The starting design was a 69-residue minibinder that laid two helices against a glycosyltransferase from Pseudomonadota.

Target sequence, possibly one domain of the enzyme: ANWGGTVHHGLPEQLHVPLQMERTYLAFLGRITAVKRVDAAIRIAQQCNIPIKIAAKIDAIDRAYFEHHIRPLFDSPLVDYVGEIDEHEKTAFLSGALALLFPIDWPEPFGLVMIEAMACGTPVIAFPFGSVREVVEDGVTGFIVENEAQAVAAVHKFDQLTDLRIREQLDKRFTAR

Starting binder: NNNIRYTARQLALMLLMIPYAGLSIYEFIEEGDPDMDELEELVDGFEEYVAIFKHMVKTYRRQLEEDNQ

The predicted pose of the binder on its target:
């Protein structure tokens, strides 16, 4: 797109400030469409036996996909669909997450949700498509993985990453100052 | 978009969005007395998904031709 096609954007340093809260769940934040792969996020959480919270928008054009393909997956006791959240809810949502799962199987030109998670000190576990390799520093701000099994293994490693170190790398790579 | 590469799986996932978009429109109509402005917006969305997939197929073909050289 003209406004943000493939161009890497700098973000203000004050986008999000991590809240001091216990991190107890995996997070998915986005839209419910086939290319965003919330189904993969749920499978990863189930294999890890860790709760997942899903903050997601369901557009009318994708309602049937949600109802017929995704909604049955929400019956799992590990899955908490919190609906669409606004900007002031987003900081708490991401700060409470052990990791953001970004299993998007699409060449995203700019992954704002990944940057927002990193601003909250939340590591990102992502497949290597689109801007992921530009946004995530593997082993530092998250893990870039090739499949769901590697994602599960990466979840077990996120305690090696610290909120401060993740935020410092975000500040170095993406802020205008 | 000349720099974007797709995988066969990405083609399949984009394709999957299209029949479900169609089903969304079908179910919207079947609820009765559809708002015609809203219906036209849904049809535009469906057309956009198809256009994206068509672009992806053309791009994928070019990728295969380039990779085989």
């Amino acid at each position: 797109a003209n406004w943000g096609g493939t161009v890497h954007h700098g973000l203000p340093e004050q986008l999000h400030v991590p809240l001091q809260m216990e991190r107890t769940y995996l997070a998915f934040l986005g839209r419910i469409t086939a290319v965003k792969r919330v189904d993969a996020a749920i499978r990863i959480a189930q294999q890890c036996n860790i709760p997942i919270k899903i903050a997601a928008k369901i557009d009318a054009i994708d309602r049937a996909y949600f109802e017929h393909h995704i909604r049955p997956l929400f019956d799992s006791p590990l899955v908490d669909y919190v609906g669409e959240i606004d900007e002031h809810e987003k900081t708490a949502f991401l700060s409470g997450a052990l990791a953001l799962l970004f299993p998007i199987d699409w060449p995203e030109p700019f992954g704002l949700v990944m940057i927002e998670a990193m601003a909250c000190g939340t590591p990102v576990i992502a497949f290597p498509f689109g801007s992921v390799r530009e946004v995530v520093e593997d082993g530092v701000t998250g893990f870039i993985v090739e499949n769901e099994a590697q994602a599960v293994a990466a979840v077990h490693k996120f305690d090696q990453l610290t909120d401060l170190r993740i935020r410092e790398q975000l500040d170095k790579r993406f802020t205008a100052r | 978009n000349n720099n974007i590469r797709y995988t066969a799986r990405q083609l399949a996932l984009m394709l999957l969005m299209i029949p479900y978009a169609g089903l969304s429109i079908y179910e919207f109509i079947e609820e009765g007395d559809p708002d015609m402005d809203e219906l036209e917006e849904l049809v535009d969305g469906f057309e956009e998904y198809v256009a994206i997939f068509k672009h992806m197929v053309k791009t994928y073909r070019r990728q295969l031709e380039e990779d085989n050289q």

Structures and outcomes alike were computed rather than measured, with each substitution's effect inferred from the predicted interface.

On the binder's first helix, Leu13 and Met17 lay around target Ala34, Tyr20 rested on target Ala64 and Tyr65, and Ser24 hydrogen-bonded to the backbone of target Ile61, Arg63 and Ala64. Binder Arg9 and Gln10 engaged target Asp105. Both helices contributed side chains around target Ile61 and Trp106. This design was the first running best, and each round altered whichever binder then held that place.

## Round 1

Changing asparagine 3 to aspartate, glutamine 10 to asparagine, methionine 14 to phenylalanine and tyrosine 20 to phenylalanine left predicted binding essentially unchanged. Binder Phe14 reached target Val35 as well as Trp106, while binder Phe20 traded target Ala64 for His69. Gains and losses may have balanced, and the starting design stayed.

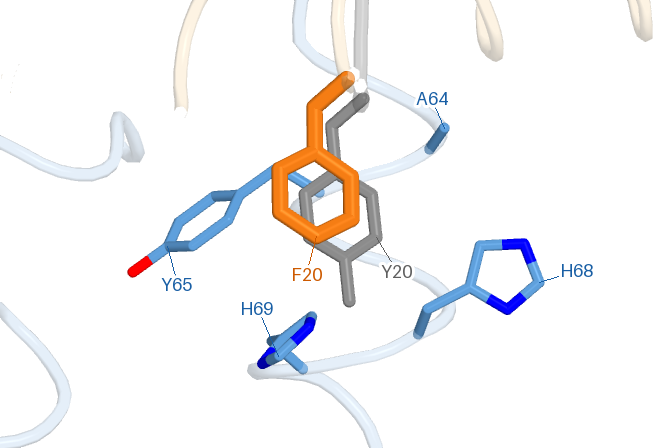
Tyrosine 20 to phenylalanine near target Ala64, Tyr65 and His69, with the old side chain gray, the new one orange and target residues blue. Here and below, any dashes link polar atoms that lie close in one sampled model; some don't hold up in repeat predictions, and the text doesn't count them.

## Round 2

Methionine 17 to glutamate and tyrosine 49 to arginine improved predicted binding. Where methionine had only packed, binder Glu17 hydrogen-bonded to target Thr33 and the backbone of target Ala34 and Val35. Binder Arg49 replaced a hydrogen bond to target Asp62 with a salt bridge. These gains apparently outweighed having the glutamate near target Asp62 and the arginine near target Arg31, both like-charge pairings. Both substitutions were carried forward.

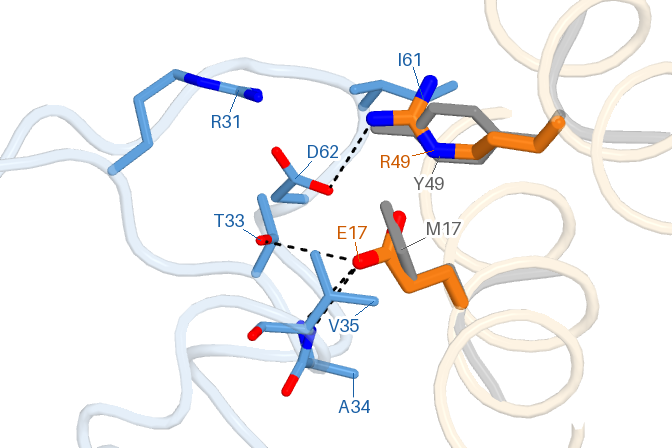
Methionine 17 to glutamate and tyrosine 49 to arginine, with target Thr33, Ala34, Val35 and Asp62.

## Round 3

With leucine 13 to valine, isoleucine 25 to histidine and glutamate 38 to alanine, predicted affinity was much lower. The variant could not be placed reliably and was dropped. Binder Leu13 had packed against target Ala34, Arg37 and Asp105, and binder Ile25 against target Ile61, so shorter or more polar replacements may have weakened both patches.

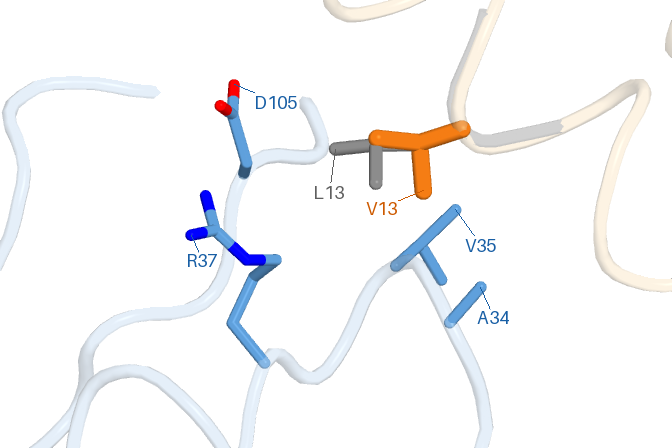
Leucine 13 to valine, overlaid on the earlier design's pose, beside target Ala34, Arg37 and Asp105.

## Round 4

The predicted effect of leucine 13 to proline and alanine 21 to leucine was strongly negative. Binder Pro13 only grazed the target, and binder Arg9 and Gln10 lost their polar bonds to target Asp105. Proline lacks the backbone hydrogen that helices rely on, making it a likelier cause than binder Leu21, which still met target Ile61. Neither was kept.

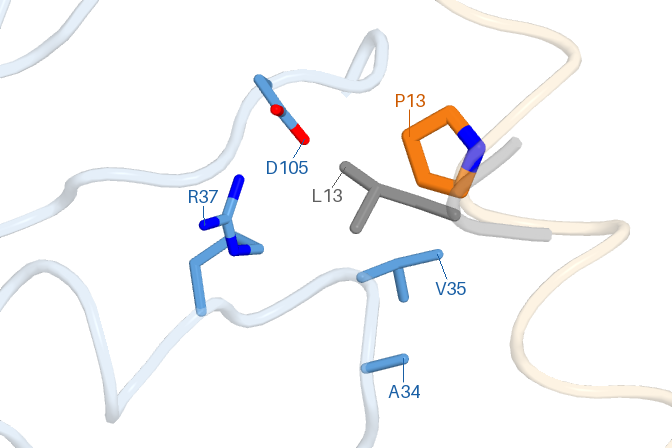
Leucine 13 to proline beside target Ala34, Arg37 and Asp105.

## Round 5

Isoleucine 4 to valine, methionine 14 to leucine and glycine 45 to glutamine gave higher predicted affinity. Binder Val4 and Leu14 preserved contacts with target Pro107 and Trp106, respectively, while binder Gln45 added packing against target Ile61. Replacing flexible glycine may also have steadied the second helix, though no substitution was tested alone. All three entered the running best.

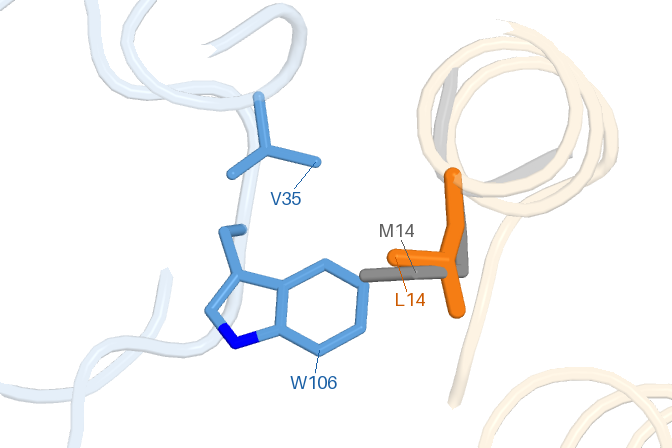
Methionine 14 to leucine near target Val35 and Trp106.

## Round 6

Alanine 8 to arginine, leucine 16 to lysine, glutamate 17 to methionine and tyrosine 20 to phenylalanine reduced predicted binding. Binder Met17 gave up glutamate's hydrogen bonds, and binder Phe20 lost contact with target His68. The other two positions hardly engaged the target, so these losses offered a plausible explanation. The running best stood.

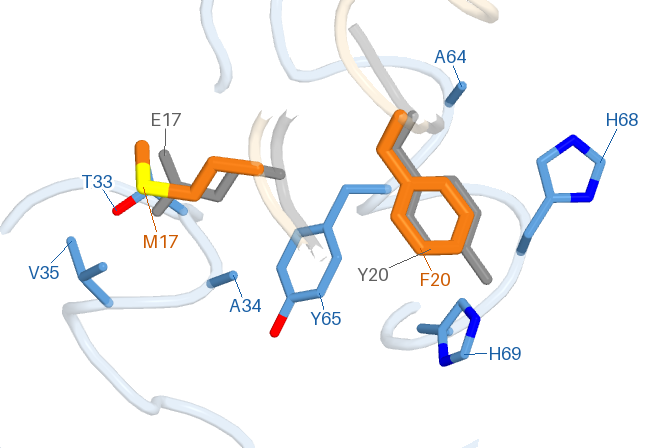
Tyrosine 20 to phenylalanine and glutamate 17 to methionine, with target Thr33, Val35, Tyr65 and His68.

## Round 7

After leucine 16 to glutamine, leucine 42 to alanine and isoleucine 52 to leucine, predicted affinity was far lower. Binder Leu42 had covered target Ala60 and Ile61, whereas alanine scarcely reached the latter. Binder Ile25 also lost target Ile61, and binder Leu13 lost target Ala34, suggesting a wider loosening of hydrophobic packing. The set was discarded.

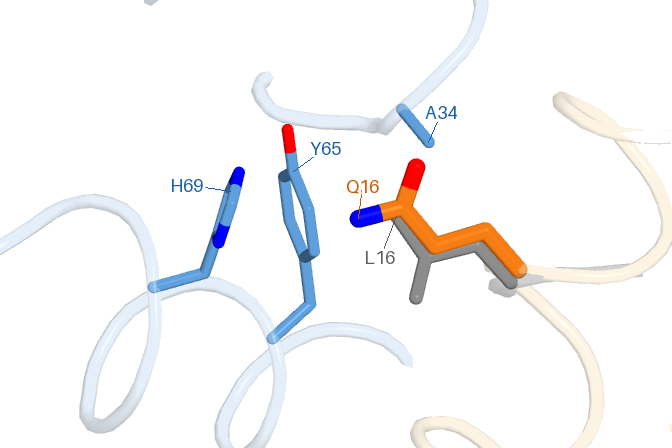
Leucine 16 to glutamine near target Ala34, Tyr65 and His69.

## Round 8

Leucine 15 to phenylalanine, glutamate 17 to tryptophan, proline 19 to serine and tyrosine 20 to phenylalanine had a positive predicted effect. Binder Trp17 kept a hydrogen bond to target Thr33 and packed against target Ala34 and Val35, giving up the backbone bonds but removing a negative charge near target Asp62. Binder Phe15 and Ser19 made no consistent target contact, although removing a proline may have helped the helix. Credit could not be divided, and all four were carried forward.

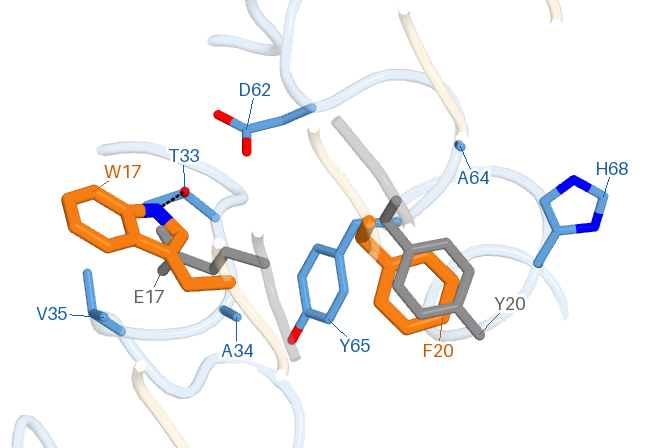
Tyrosine 20 to phenylalanine and glutamate 17 to tryptophan, with target Thr33, Val35, Asp62 and Tyr65.

## Round 9

Leucine 14 to phenylalanine together with leucine 23 to phenylalanine lowered predicted affinity. The rings added contacts with target Val35 and His68, respectively, and binder Trp17 switched its hydrogen bond from target Thr33 to Asp62. These contacts did not clearly explain the decline, and both leucines stayed.

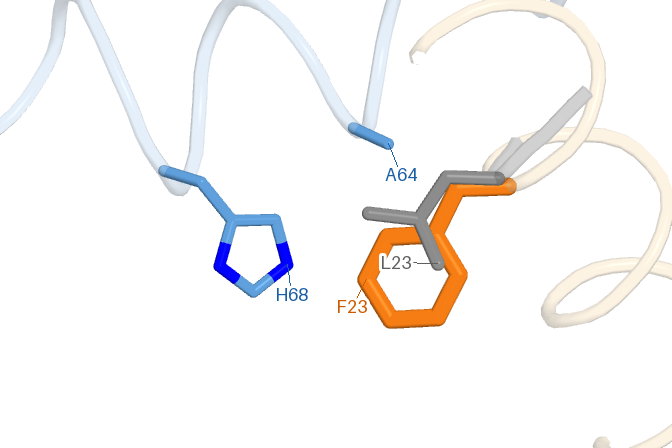
Leucine 23 to phenylalanine beside target Ala64 and His68.

## Round 10

Arginine 49 to leucine and isoleucine 52 to methionine greatly reduced predicted binding. Binder Leu49 lost both the salt bridge to target Asp62 and the packing against target Ile61. Because binder Met52 still met target Trp106, losing arginine seemed the likelier cause. The pair was set aside.

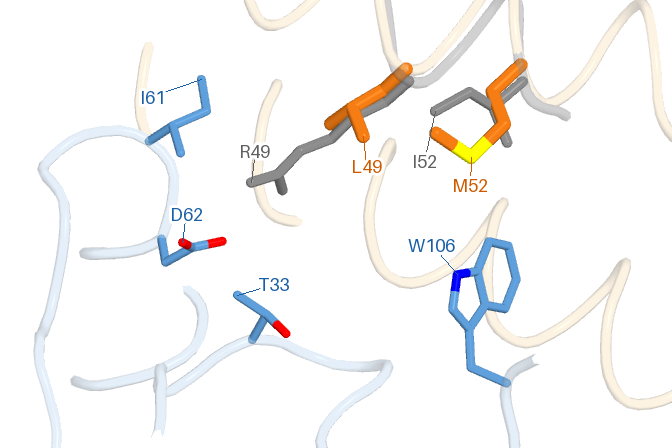
Arginine 49 to leucine and isoleucine 52 to methionine, with target Ile61, Asp62 and Trp106.

## Round 11

For alanine 21 to glycine, phenylalanine 28 to isoleucine and arginine 49 to tyrosine, the predicted effect was strongly negative. The salt bridge to target Asp62 vanished again, and binder positions 21, 45 and 49 all loosened their hold on target Ile61. Glycine may also have destabilized the helix. Nothing was retained.

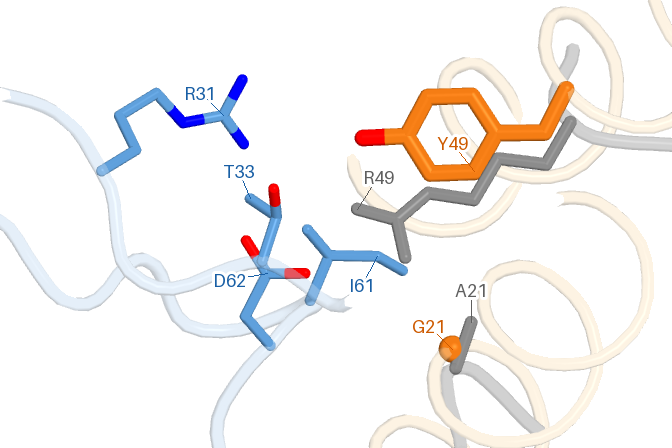
Arginine 49 to tyrosine and alanine 21 to glycine, with target Arg31, Ile61 and Asp62.

## Round 12

Alanine 8 to arginine, leucine 14 to phenylalanine, tryptophan 17 to glutamate and phenylalanine 20 to tyrosine left predicted affinity about the same. Binder Glu17 recovered its backbone hydrogen bonds, and binder Tyr20 met the same target residues as phenylalanine. Reversing these two positions without evident cost hinted that binder Phe15 or Ser19 had contributed in round 8. The running best held.

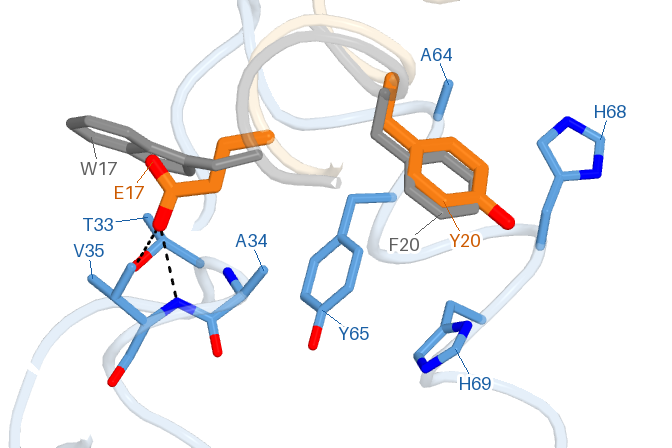
Tryptophan 17 to glutamate and phenylalanine 20 to tyrosine, with target Thr33, Ala34, Val35 and Tyr65.

## Round 13

With leucine 13 to tyrosine, leucine 23 to valine, leucine 42 to glutamate and arginine 49 to glycine, predicted binding was sharply reduced. No dependable arrangement emerged, and the variant was dropped. Possible causes included removing the partner of target Asp62 and putting a charge where leucine had covered target Ala60 and Ile61.

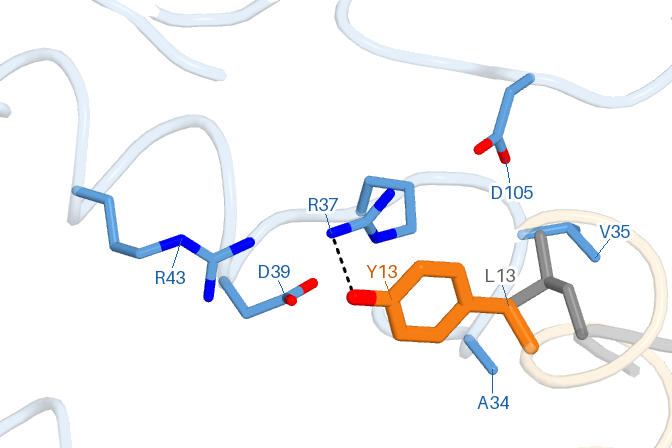
Leucine 13 to tyrosine near target Ala34, Arg37 and Asp105.

## Round 14

Isoleucine 25 to phenylalanine, glutamate 27 to arginine and leucine 42 to glutamine gave much lower predicted affinity. The binder's placement became uncertain, leaving only the old contacts as clues. Binder Ile25 and Leu42 had both touched target Ile61, and binder Glu27 had hydrogen-bonded to target His68, so packing and polar pairing may both have suffered. None was kept.

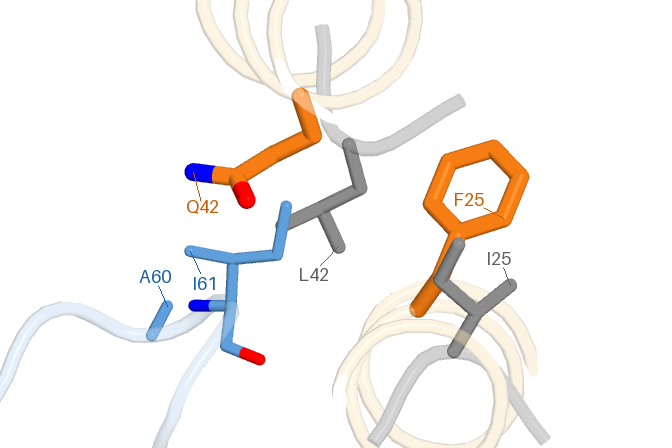
Leucine 42 to glutamine and isoleucine 25 to phenylalanine beside target Ala60 and Ile61.

## Round 15

Phenylalanine 20 to methionine, serine 24 to isoleucine and glutamate 27 to lysine had a large negative predicted effect. The modelled complex was too uncertain to read. Isoleucine lacks the small hydroxyl group with which binder Ser24 could bond to the target backbone, but losing the aromatic ring or reversing the charge could also have mattered. The running best remained.

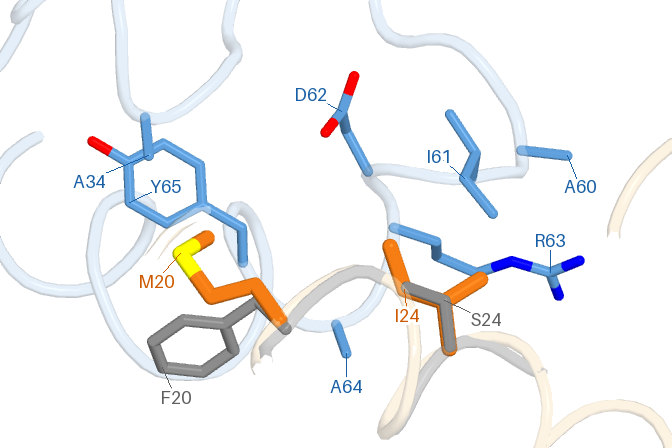
Serine 24 to isoleucine and phenylalanine 20 to methionine, overlaid on the earlier design's pose, with target Ile61, Arg63, Ala64 and Tyr65.

## Round 16

Following tryptophan 17 to glutamate, phenylalanine 28 to leucine and glutamine 45 to glutamate, predicted affinity was lower. Binder Leu28 lost a faint contact with target Arg63, while binder Glu45 still met target Ile61. Binder Glu17 had been tolerated before, so the contacts explained little, though two added negative charges may have suited the region around target Asp62 poorly. The set was not adopted.

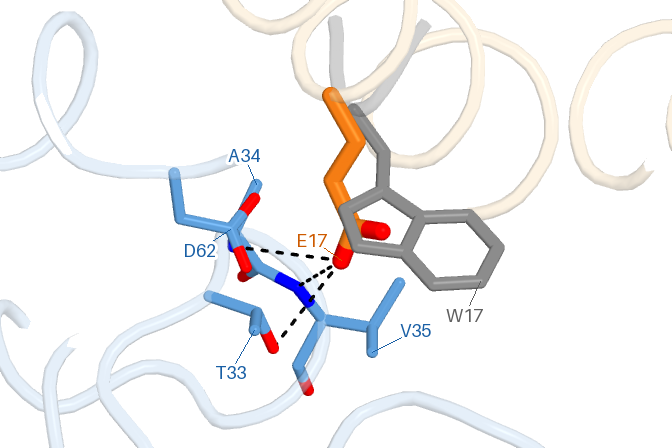
Tryptophan 17 to glutamate near target Thr33, Ala34, Val35 and Asp62.

## Round 17

Arginine 9 to lysine, glutamine 10 to methionine, leucine 13 to glycine and leucine 14 to lysine reduced predicted binding. Binder Met10 lost the hydrogen bond to the backbone of target Asp105, and binder Gly13 supplied none of leucine's packing. New contact between binder Met10 and target Trp106 apparently did not compensate, and the variant was dropped.

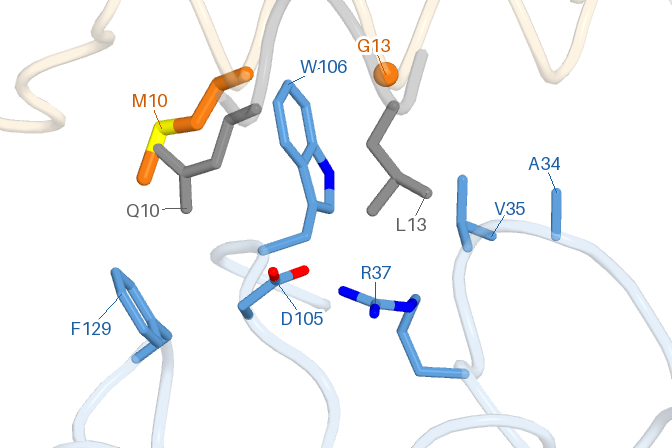
Glutamine 10 to methionine and leucine 13 to glycine, with target Ala34, Asp105, Trp106 and Phe129.

## What the predictions favored

The overall best design came from round 8 and included substitutions retained from rounds 2 and 5. Its predicted affinity was much higher than the starting design's, and its interface was modelled with confidence.

Final binder: NNNVRYTARQLALLFLWISFAGLSIYEFIEEGDPDMDELEELVDQFEERVAIFKHMVKTYRRQLEEDNQ

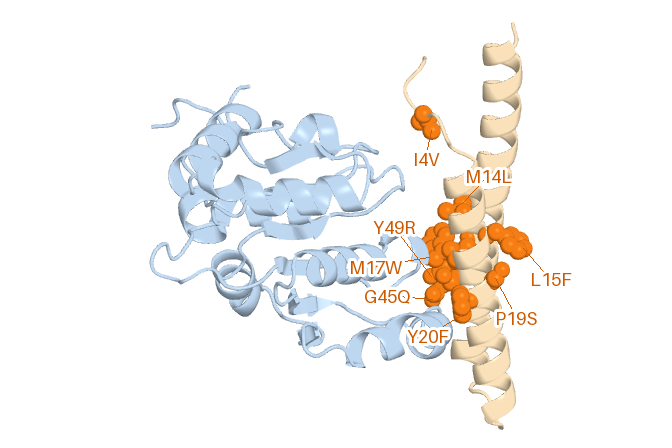
The whole final complex, with the target pale blue, the binder pale orange and side chains that differ from the start as orange spheres.

Because substitutions always came in groups, preferences at single positions remained inferences. The predictions favored surrounding target Ile61 with binder Ala21, Ile25, Leu42 and Gln45, and pairing target Asp62 with binder Arg49. Every set that replaced binder Leu42 or Arg49 greatly reduced predicted binding.

Along the binder's first helix, they favored leucine at 13, a hydrogen-bonding partner for target Thr33 at 17 (tryptophan or glutamate), and an aromatic ring at 20 (phenylalanine or tyrosine). The best design also kept binder Ser24 against the target backbone, binder Gln10 and Glu27 bonded to target Asp105 and His68, and hydrophobic binder residues at 14, 52 and 56 around target Trp106.

The predictions argued against proline or glycine within the binder's helices, small or polar replacements for its buried leucines, and extra bulk added merely to touch more of the target.